Client: How can a nanobody grip a site that mixes lysines and a glutamate with exposed backbone and small nonpolar patches? The target is a peptidase M15A C-terminal domain-containing protein.

Target sequence: MLLRDTANFKIVKFACQHCGALKLDLALLMLAQALREHFGEPLKVESGYRCPVHNKAVGGAENSRHLHGDAVDLHLLNKDRGNFQKLQKLYDTALALNPNGGVGLYDWGVHVDTRGEKARWDYRSDKYKEVMGKMDV

Starting nanobody: QVQLVESGGALVQPGGSLRLSCAASGFTVRFHNMRWYRQAPGKEREWVAGMEGFDGETSYEDSVKGRFTISRDDARNTVYLQMNSLKPEDTAVYYCNVYLYPHYWGQGTQVTVSS

Predicted structure:
Amino acid sequence: MLLRDTANFKIVKFACQHCGALKLDLALLMLAQALREHFGEPLKVESGYRCPVHNKAVGGAENSRHLHGDAVDLHLLNKDRGNFQKLQKLYDTALALNPNGGVGLYDWGVHVDTRGEKARWDYRSDKYKEVMGKMDV
Amino acid sequence: QVQLVESGGALVQPGGSLRLSCAASGFTVRFHNMRWYRQAPGKEREWVAGMEGFDGETSYEDSVKGRFTISRDDARNTVYLQMNSLKPEDTAVYYCNVYLYPHYWGQGTQVTVSS
């Protein structure tokens, strides 16, 4: 399959926010599209590929999957920031669709990656954790 | 280092117009989701407008839609908010925002719309 825009994602949005270079695994793009479809509402790409310079600048781990082009941070719409129910639905959807990859939970949305092994983390602020409670992994 | 500097806030009569600017340094505005927020006294900071990185797709909070326009000048690394048909309820400090893990904010610029 050729790498091209999906119904809901332009591949240019996955480019590095520092240098504009694009590195995008097809499996990740398909996961993002499936996640959008099952979530049922628009999502925004916050970060896709990160070159080494950018990954360091944003505090990314040295082994971050964003360095490999097989990870994406998907953000709720700006108007939906603070909607705990939508965030929960997004996380539950990501868990269901990506059982064998990385899923990270943040106040703004989720990180997903196709690393090929289960990885889970919760980087919500204390406020979100207090309101939403613990998340099943 | 990441820096956002807002300017253009002023006192204006209802129905007037203002253009706010957000000069950015330490990152490339074209590649980032840029946002304007505002905060009125005693209220929480609320999202106003956004522009997505790369293709520049715009979005607006319902109460400003059709009156406010977000734009950017990639060559100057600057984001703008054109505010038309200003109302007293638009009175607030306006903030430019980018998320680079964490959120970065400018100092804000005061917009006052008084009859």
């Amino acid at each position: 399959m050729l790498l091209r825009d999906t119904a809901n994602f332009k591949i240019v949005k996955f480019a590095c926010q520092h240098c504009g270079a694009l590195k995008l695994d097809l499996a990740l793009l398909m996961l993002a599209q499936a996640l959008r479809e099952h979530f049922g509402e628009p999502l925004k790409v916050e970060s896709g590929y990160r070159c080494p310079v950018h990954n360091k600048a944003v505090g990314g781990a040295e082994n971050s999957r964003h360095l490999h082009g097989d990870a994406v941070d998907l953000h709720l719409l700006n108007k939906d920031r603070g909607n705990f129910q939508k965030l929960q639905k997004l996380y539950d959807t990501a868990l269901a669709l990506n059982p064998n990859g990385g899923v990270g939970l943040y106040d703004w949305g989720v990180h997903v990656d196709t690393r090929g092994e289960k990885a889970r983390w919760d980087y919500r602020s204390d406020k979100y954790k207090e309101v939403m409670g613990k998340m099943d992994v | 280092q990441v820096q956002l500097v807002e300017s253009g806030g002023a006192l204006v009569q209802p129905g007037g117009s203002l253009r706010l600017s957000c000069a950015a340094s330490g990152f490339t505005v074209r590649f980032h989701n840029m946002r304007w927020y505002r905060q009125a006294p005693g209220k929480e900071r609320e999202w106003v407008a956004g522009m997505e990185g790369f293709d520049g797709e715009t979005s607006y909070e319902d109460s400003v839609k059709g009156r406010f326009t977000i734009s950017r000048d990639d060559a100057r690394n600057t984001v703008y908010l054109q505010m038309n048909s200003l109302k007293p309820e638009d009175t607030a400090v306006y903030y430019c925002n980018v998320y680079l893990y964490p959120h970065y904010w400018g100092q804000g610029t005061q917009v006052t719309v008084s009859s």

Consultant: It must pair charges, satisfy polar groups and cover nonpolar surface all at once. The structures and binding outcomes here all come from computed models of the complex, not from measurements. Numbering is sequential along each chain, with no antibody scheme.

Initially, the binder's CDR1 loop lies against target Gln17, and its Arg35 pairs with target Glu46. CDR2 offers acids to target Lys10, Lys13 and Lys44, while CDR3 reaches target Val58, Arg81 and Trp108.

Client: What does Phe54Val/His103Phe do to the nanobody?

Consultant: It brings a large predicted loss, so the starting sequence remains the working design. Originally, Phe54 in CDR2 rests on target Val12 and Ala15, and His103 in CDR3 hydrogen-bonds to target Arg81. The variant cannot be placed reliably, so its contacts are unknown and neither mutation can be singled out.

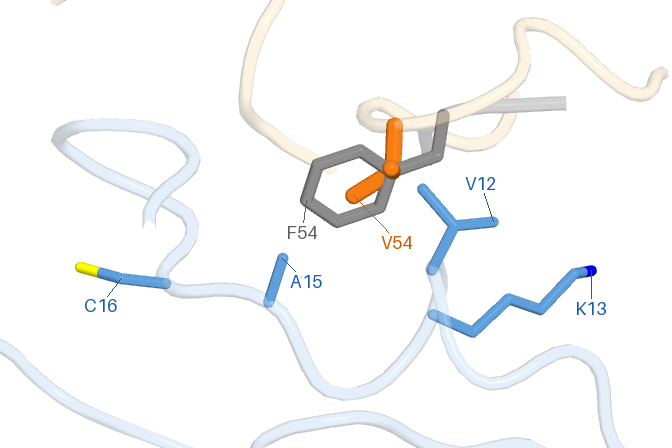
Phe54Val, with the old side chain gray, the new one orange, and target Val12, Lys13, Ala15 and Cys16 blue. Throughout, dashed lines are the polar contacts of just the one model drawn; the text counts only contacts that most of the models share.

Client: And Arg30Gly/Phe31Tyr, in CDR1?

Consultant: This is a better predicted binder and becomes the working design. Position 30 has no stable target contact before or after. Tyr31 keeps the backbone hydrogen bond to target Gln17 and still lies against Gln17, His18 and Gly20, though no longer Cys19. These contacts do not explain the gain.

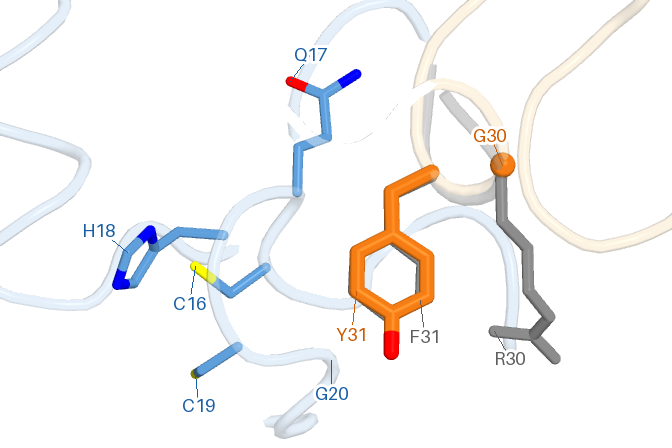
Arg30Gly/Phe31Tyr beside the target loop from Cys16 to Gly20.

Client: What about Leu100Tyr/Tyr101Gly, in CDR3?

Consultant: Predicted binding is stronger, and both mutations carry forward. Leu100 only grazes the target, whereas Tyr100 settles against its helical residues His54, Ala57 and Val58. Gly101 gives up the old tyrosine's hydrogen bond to target Asp73 and most of its packing. Better coverage of the helix may outweigh those losses, though the two effects cannot be separated.

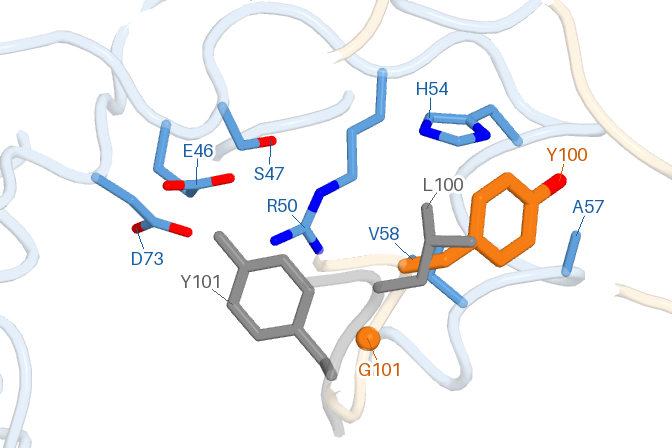
Leu100Tyr/Tyr101Gly with target residues including His54, Ala57, Val58 and Asp73.

Client: How does Phe54Tyr/Tyr99Asn fare?

Consultant: It is predicted to be very harmful and is dropped. In the working design, Phe54 covers target Val12, Lys13 and Ala15, while Tyr99 in CDR3 leans on target Glu46. Adding a hydroxyl to one ring and removing the other might disturb both patches, but there is no dependable pose to confirm that.

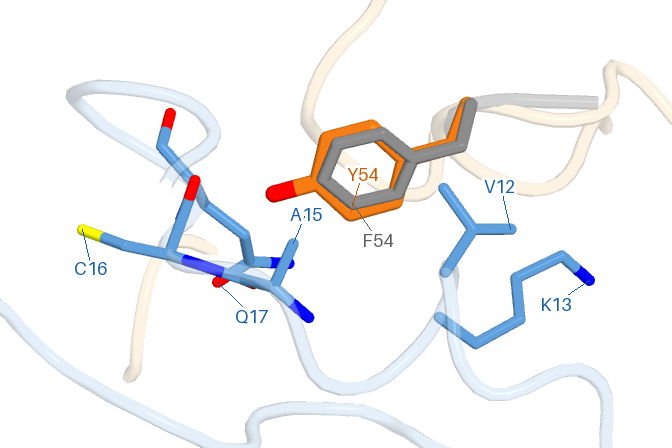
Phe54Tyr laid onto the earlier design's pose, near target Val12, Lys13 and Ala15.

Client: What happens with His32Asn/Phe54Tyr?

Consultant: Predicted binding is weaker, so the working design stands. Asn32 in CDR1 keeps histidine's hydrogen bond to the target Gln17 backbone and adds one to its side chain. Tyr54 bonds to the backbone of target Cys16 but leaves Lys13, and binder Tyr100 loses target Ala57 and Val58. The added hydrogen bonds may not repay the lost packing, since polar groups must shed water to form them.

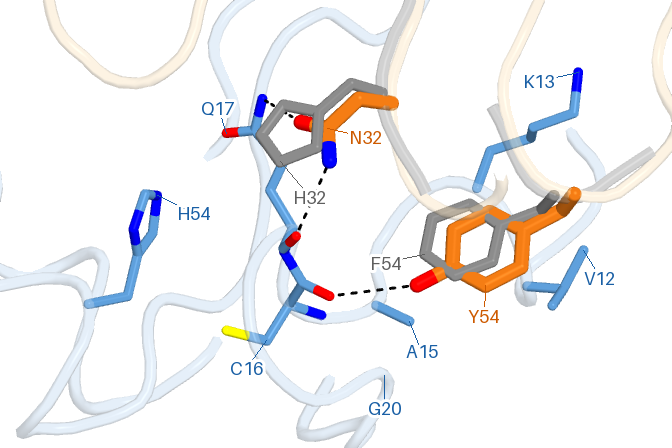
His32Asn/Phe54Tyr with target Val12, Lys13, Ala15, Cys16 and Gln17.

Client: And Tyr31Asp/Asp55Val?

Consultant: That variant is a much poorer predicted binder and is set aside. It removes the ring lying on target Gln17, His18 and Gly20, along with the CDR2 carboxylate that pairs with target Lys10 and Lys13. Either loss could matter, and the model finds no convincing placement for the variant.

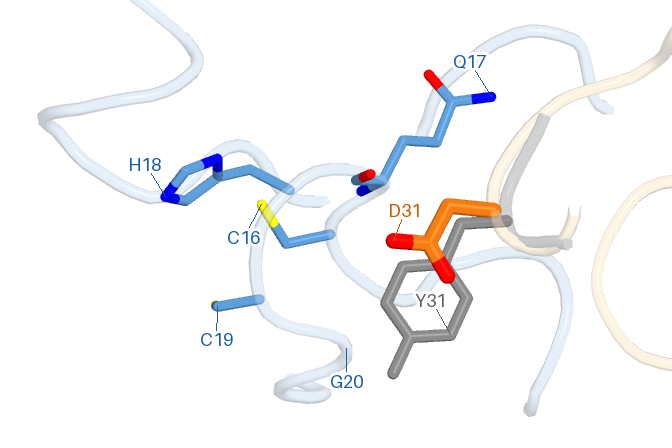
Tyr31Asp superimposed on the earlier design's pose, beside target Cys16 through Gly20.

Client: What comes of swapping the aromatics, Tyr31Phe/Phe54Tyr?

Consultant: A large predicted loss, and neither is kept. Phe31 holds target Gln17 and His18 but loses Gly20. Tyr54 again bonds to the target Cys16 backbone, retaining Val12 but losing Lys13 and Ala15. The salt bridge from binder Glu57 to target Lys44 also disappears, suggesting that even conservative swaps can unsettle neighbouring contacts.

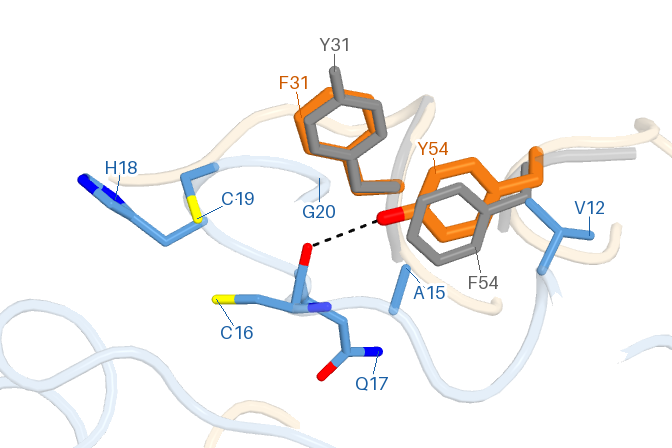
Tyr31Phe/Phe54Tyr with target Val12 and Ala15 through Gly20.

Client: How about Gly53Trp/Phe54Tyr?

Consultant: Predicted binding is far weaker, leaving the working design unchanged. Gly53 in CDR2 only brushes target Lys13, next to the patch under Phe54. A bulky indole beside a tyrosine may crowd this loop, but without a trustworthy pose that is conjecture.

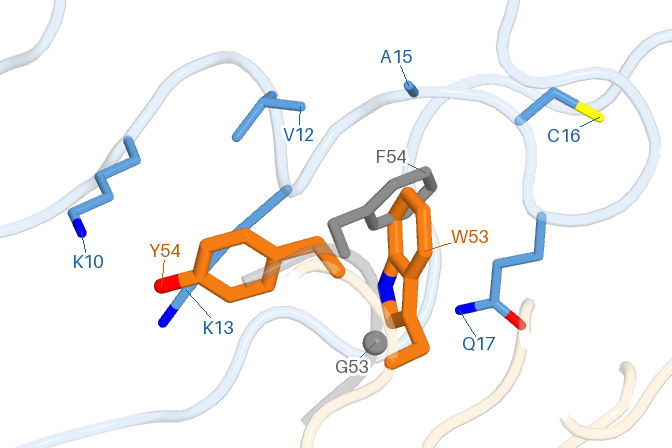
Gly53Trp/Phe54Tyr with target Lys10, Val12, Lys13 and Ala15.

Client: What is the effect of His32Tyr/Tyr100Gln?

Consultant: The pair is predicted to be severely harmful and is discarded. Tyr32 still touches target Gln17 but lacks histidine's bond to its backbone. Gln100 scarcely reaches target Val58, where tyrosine covers His54, Ala57 and Val58. As leucine also makes little contact there, the helix seems to favor a broad ring, although position 32 may share the blame.

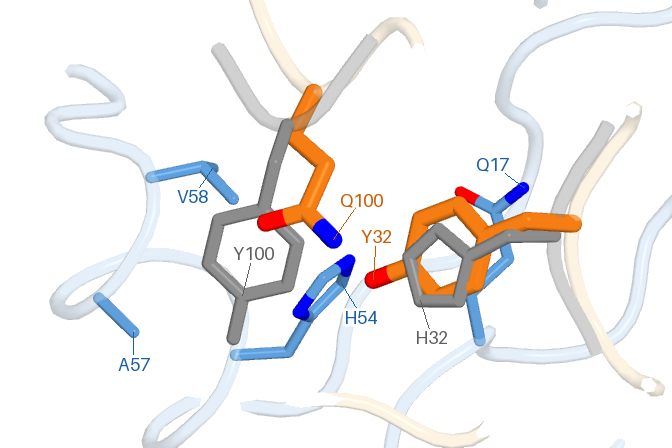
His32Tyr/Tyr100Gln with target Gln17, His54, Ala57 and Val58.

Client: And Pro102Gly/His103Phe, in CDR3?

Consultant: This gives a predicted gain, and both join the working design. Neither residue at 102 makes lasting target contact. His103 by now hardly meets target Arg81, whereas Phe103 lies against both Arg81 and Trp108. A phenyl ring suits flat guanidinium and indole groups, and glycine may help the loop adjust. His103Phe is thus acceptable in this setting, which casts suspicion on its earlier partner, Phe54Val.

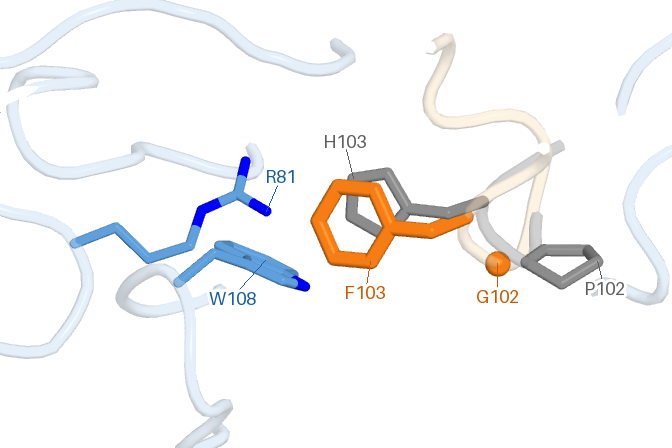
Pro102Gly/His103Phe with target Arg81 and Trp108.

Client: Where does Tyr99Gln/Gly101Tyr lead?

Consultant: To a poorer predicted binder, which is not adopted. Gln99 still contacts target Glu46 and Trp108 but loses the hydrogen bond to Trp108. Tyr101 adds packing against target Arg50 and Val58, while binder Tyr100 slips off target Ala57. The adjacent rings may compete for the helix, or the missing bond may be responsible.

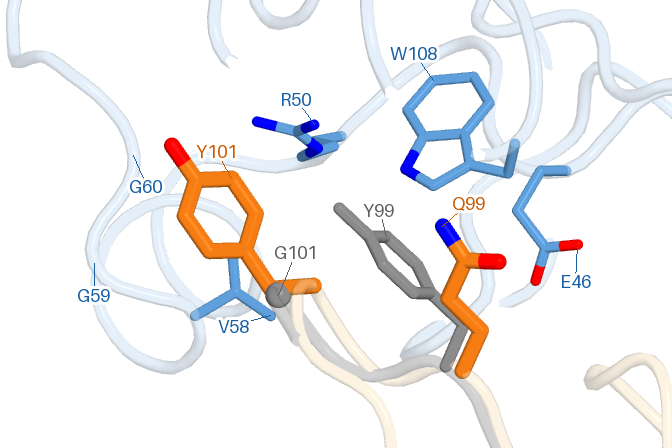
Tyr99Gln/Gly101Tyr with target Glu46, Arg50, Val58 and Trp108.

Client: What about His32Asn/Gly53Lys?

Consultant: It is predicted to be harmless but no real help, so the working design stays. Asn32 adds hydrogen bonds to target Gln17, and Lys53, unlike glycine, bonds to the backbone of target Lys13, Val45 and Glu46. Meanwhile, binder Tyr31 and Arg35 lose their bonds to target Gln17 and His75, respectively. Gains and losses appear to cancel.

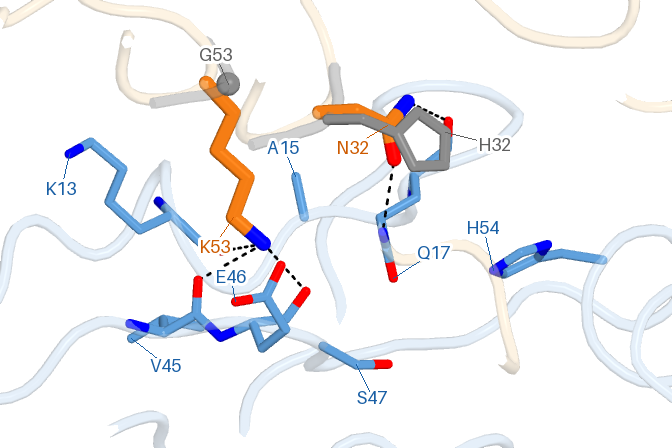
His32Asn/Gly53Lys with target Lys13, Gln17, Val45 and Glu46.

Client: How does Glu52Asp/Phe54Tyr compare?

Consultant: Predicted binding weakens, and the pair is left behind. The shorter acid in CDR2 preserves the salt bridges to target Lys13 and Lys44, although binder Glu57 loses its own to Lys44. Tyr54 trades packing on target Lys13 and Gln17 for the Cys16 backbone bond. Every variant containing Tyr54 has fared worse, which hints that the hydroxyl fits poorly, though it never appears alone.

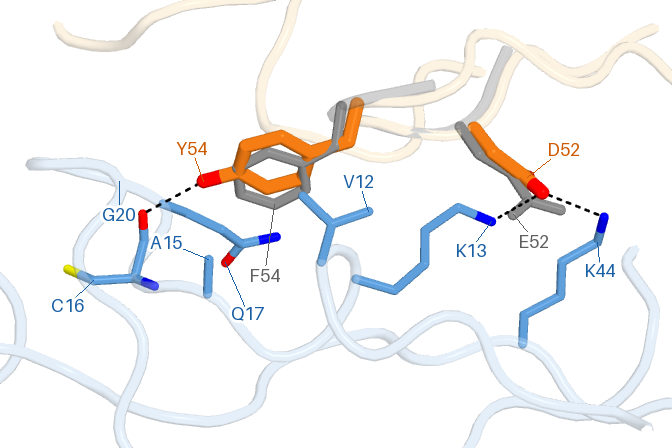
Glu52Asp/Phe54Tyr with target Val12, Lys13, Cys16, Gln17 and Lys44.

Client: And His32Val/Arg35Phe?

Consultant: The predicted loss is large, so neither carries forward. Val32 touches target Gln17, as histidine does. Phe35 rests against target Lys44 and Asn78 but cannot replace arginine's salt bridge to Glu46 or its hydrogen bonds to His75 and Asn78. Binder Glu52 also loses target Lys44. Disruption of this polar network is the likelier cause.

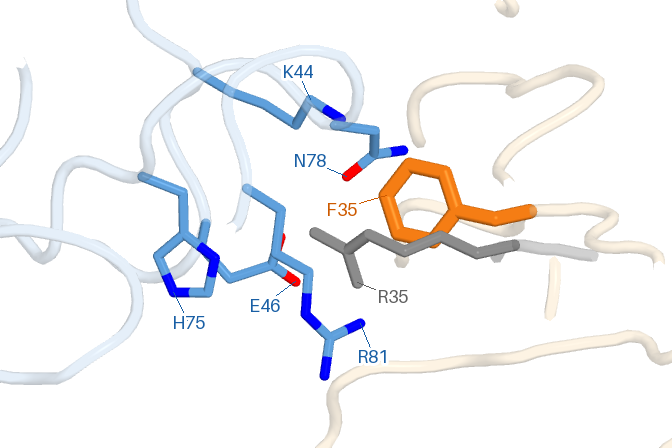
Arg35Phe with target Lys44, Glu46, His75, Asn78 and Arg81.

Client: What does Gly53Lys/Phe54Gly do?

Consultant: It is predicted to be harmful and is not retained. Lys53 bonds to the backbone of target Lys13 and Val45, but Gly54 abandons the ring's contacts with target Val12, Lys13, Ala15 and Gln17. Since Lys53 is tolerated alongside Asn32, the missing ring probably explains the loss.

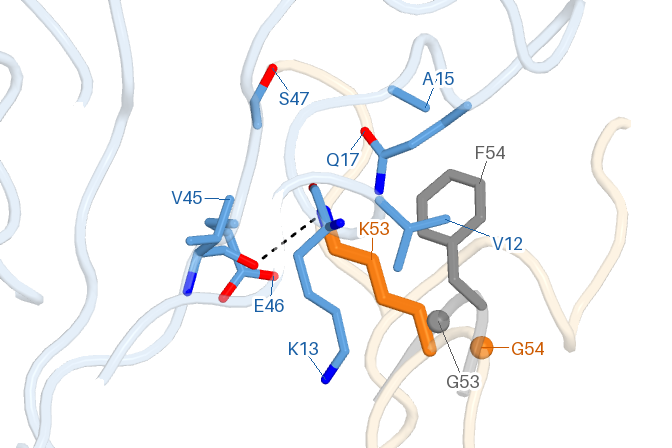
Gly53Lys/Phe54Gly with target Val12, Lys13, Ala15, Gln17 and Val45.

Client: Which design is best overall?

Consultant: The one carrying Arg30Gly/Phe31Tyr, Leu100Tyr/Tyr101Gly and Pro102Gly/His103Phe. Its predicted binding is far stronger than the starting nanobody's, and its interface is modelled with confidence.

Final sequence: QVQLVESGGALVQPGGSLRLSCAASGFTVGYHNMRWYRQAPGKEREWVAGMEGFDGETSYEDSVKGRFTISRDDARNTVYLQMNSLKPEDTAVYYCNVYYGGFYWGQGTQVTVSS

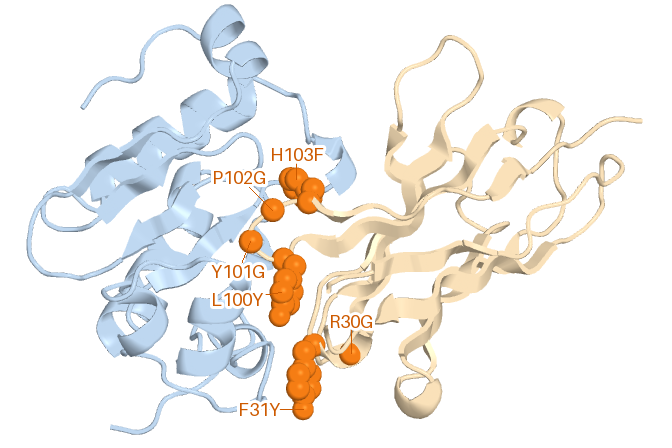
The whole final complex, with the target pale blue, the binder pale orange and side chains that differ from the start as orange spheres.

Client: So what does this target want from a binder?

Consultant: The predictions favor aromatic rings combined with matched charges. On the binder, that means Tyr31 on the target's Gln17 loop, Phe54 on its Val12 and Ala15 patch, Tyr99 by its Glu46 and Trp108, Tyr100 on its His54 helix, and Phe103 against its Arg81 and Trp108. Binder Arg35 supplies a positive partner for target Glu46, while acids at binder positions 52, 55 and 57 meet the target's lysines. Glycine appears to suit binder positions 101 and 102, between the CDR3 rings.

Because the mutations come in pairs, individual roles remain inferences. Still, the predictions argue against shrinking or hydroxylating the binder's Phe54, replacing its Arg35 or Asp55 with nonpolar residues, or exchanging its contacting tyrosines for smaller polar side chains. Extra hydrogen bonds seem a poor trade here when they cost existing packing.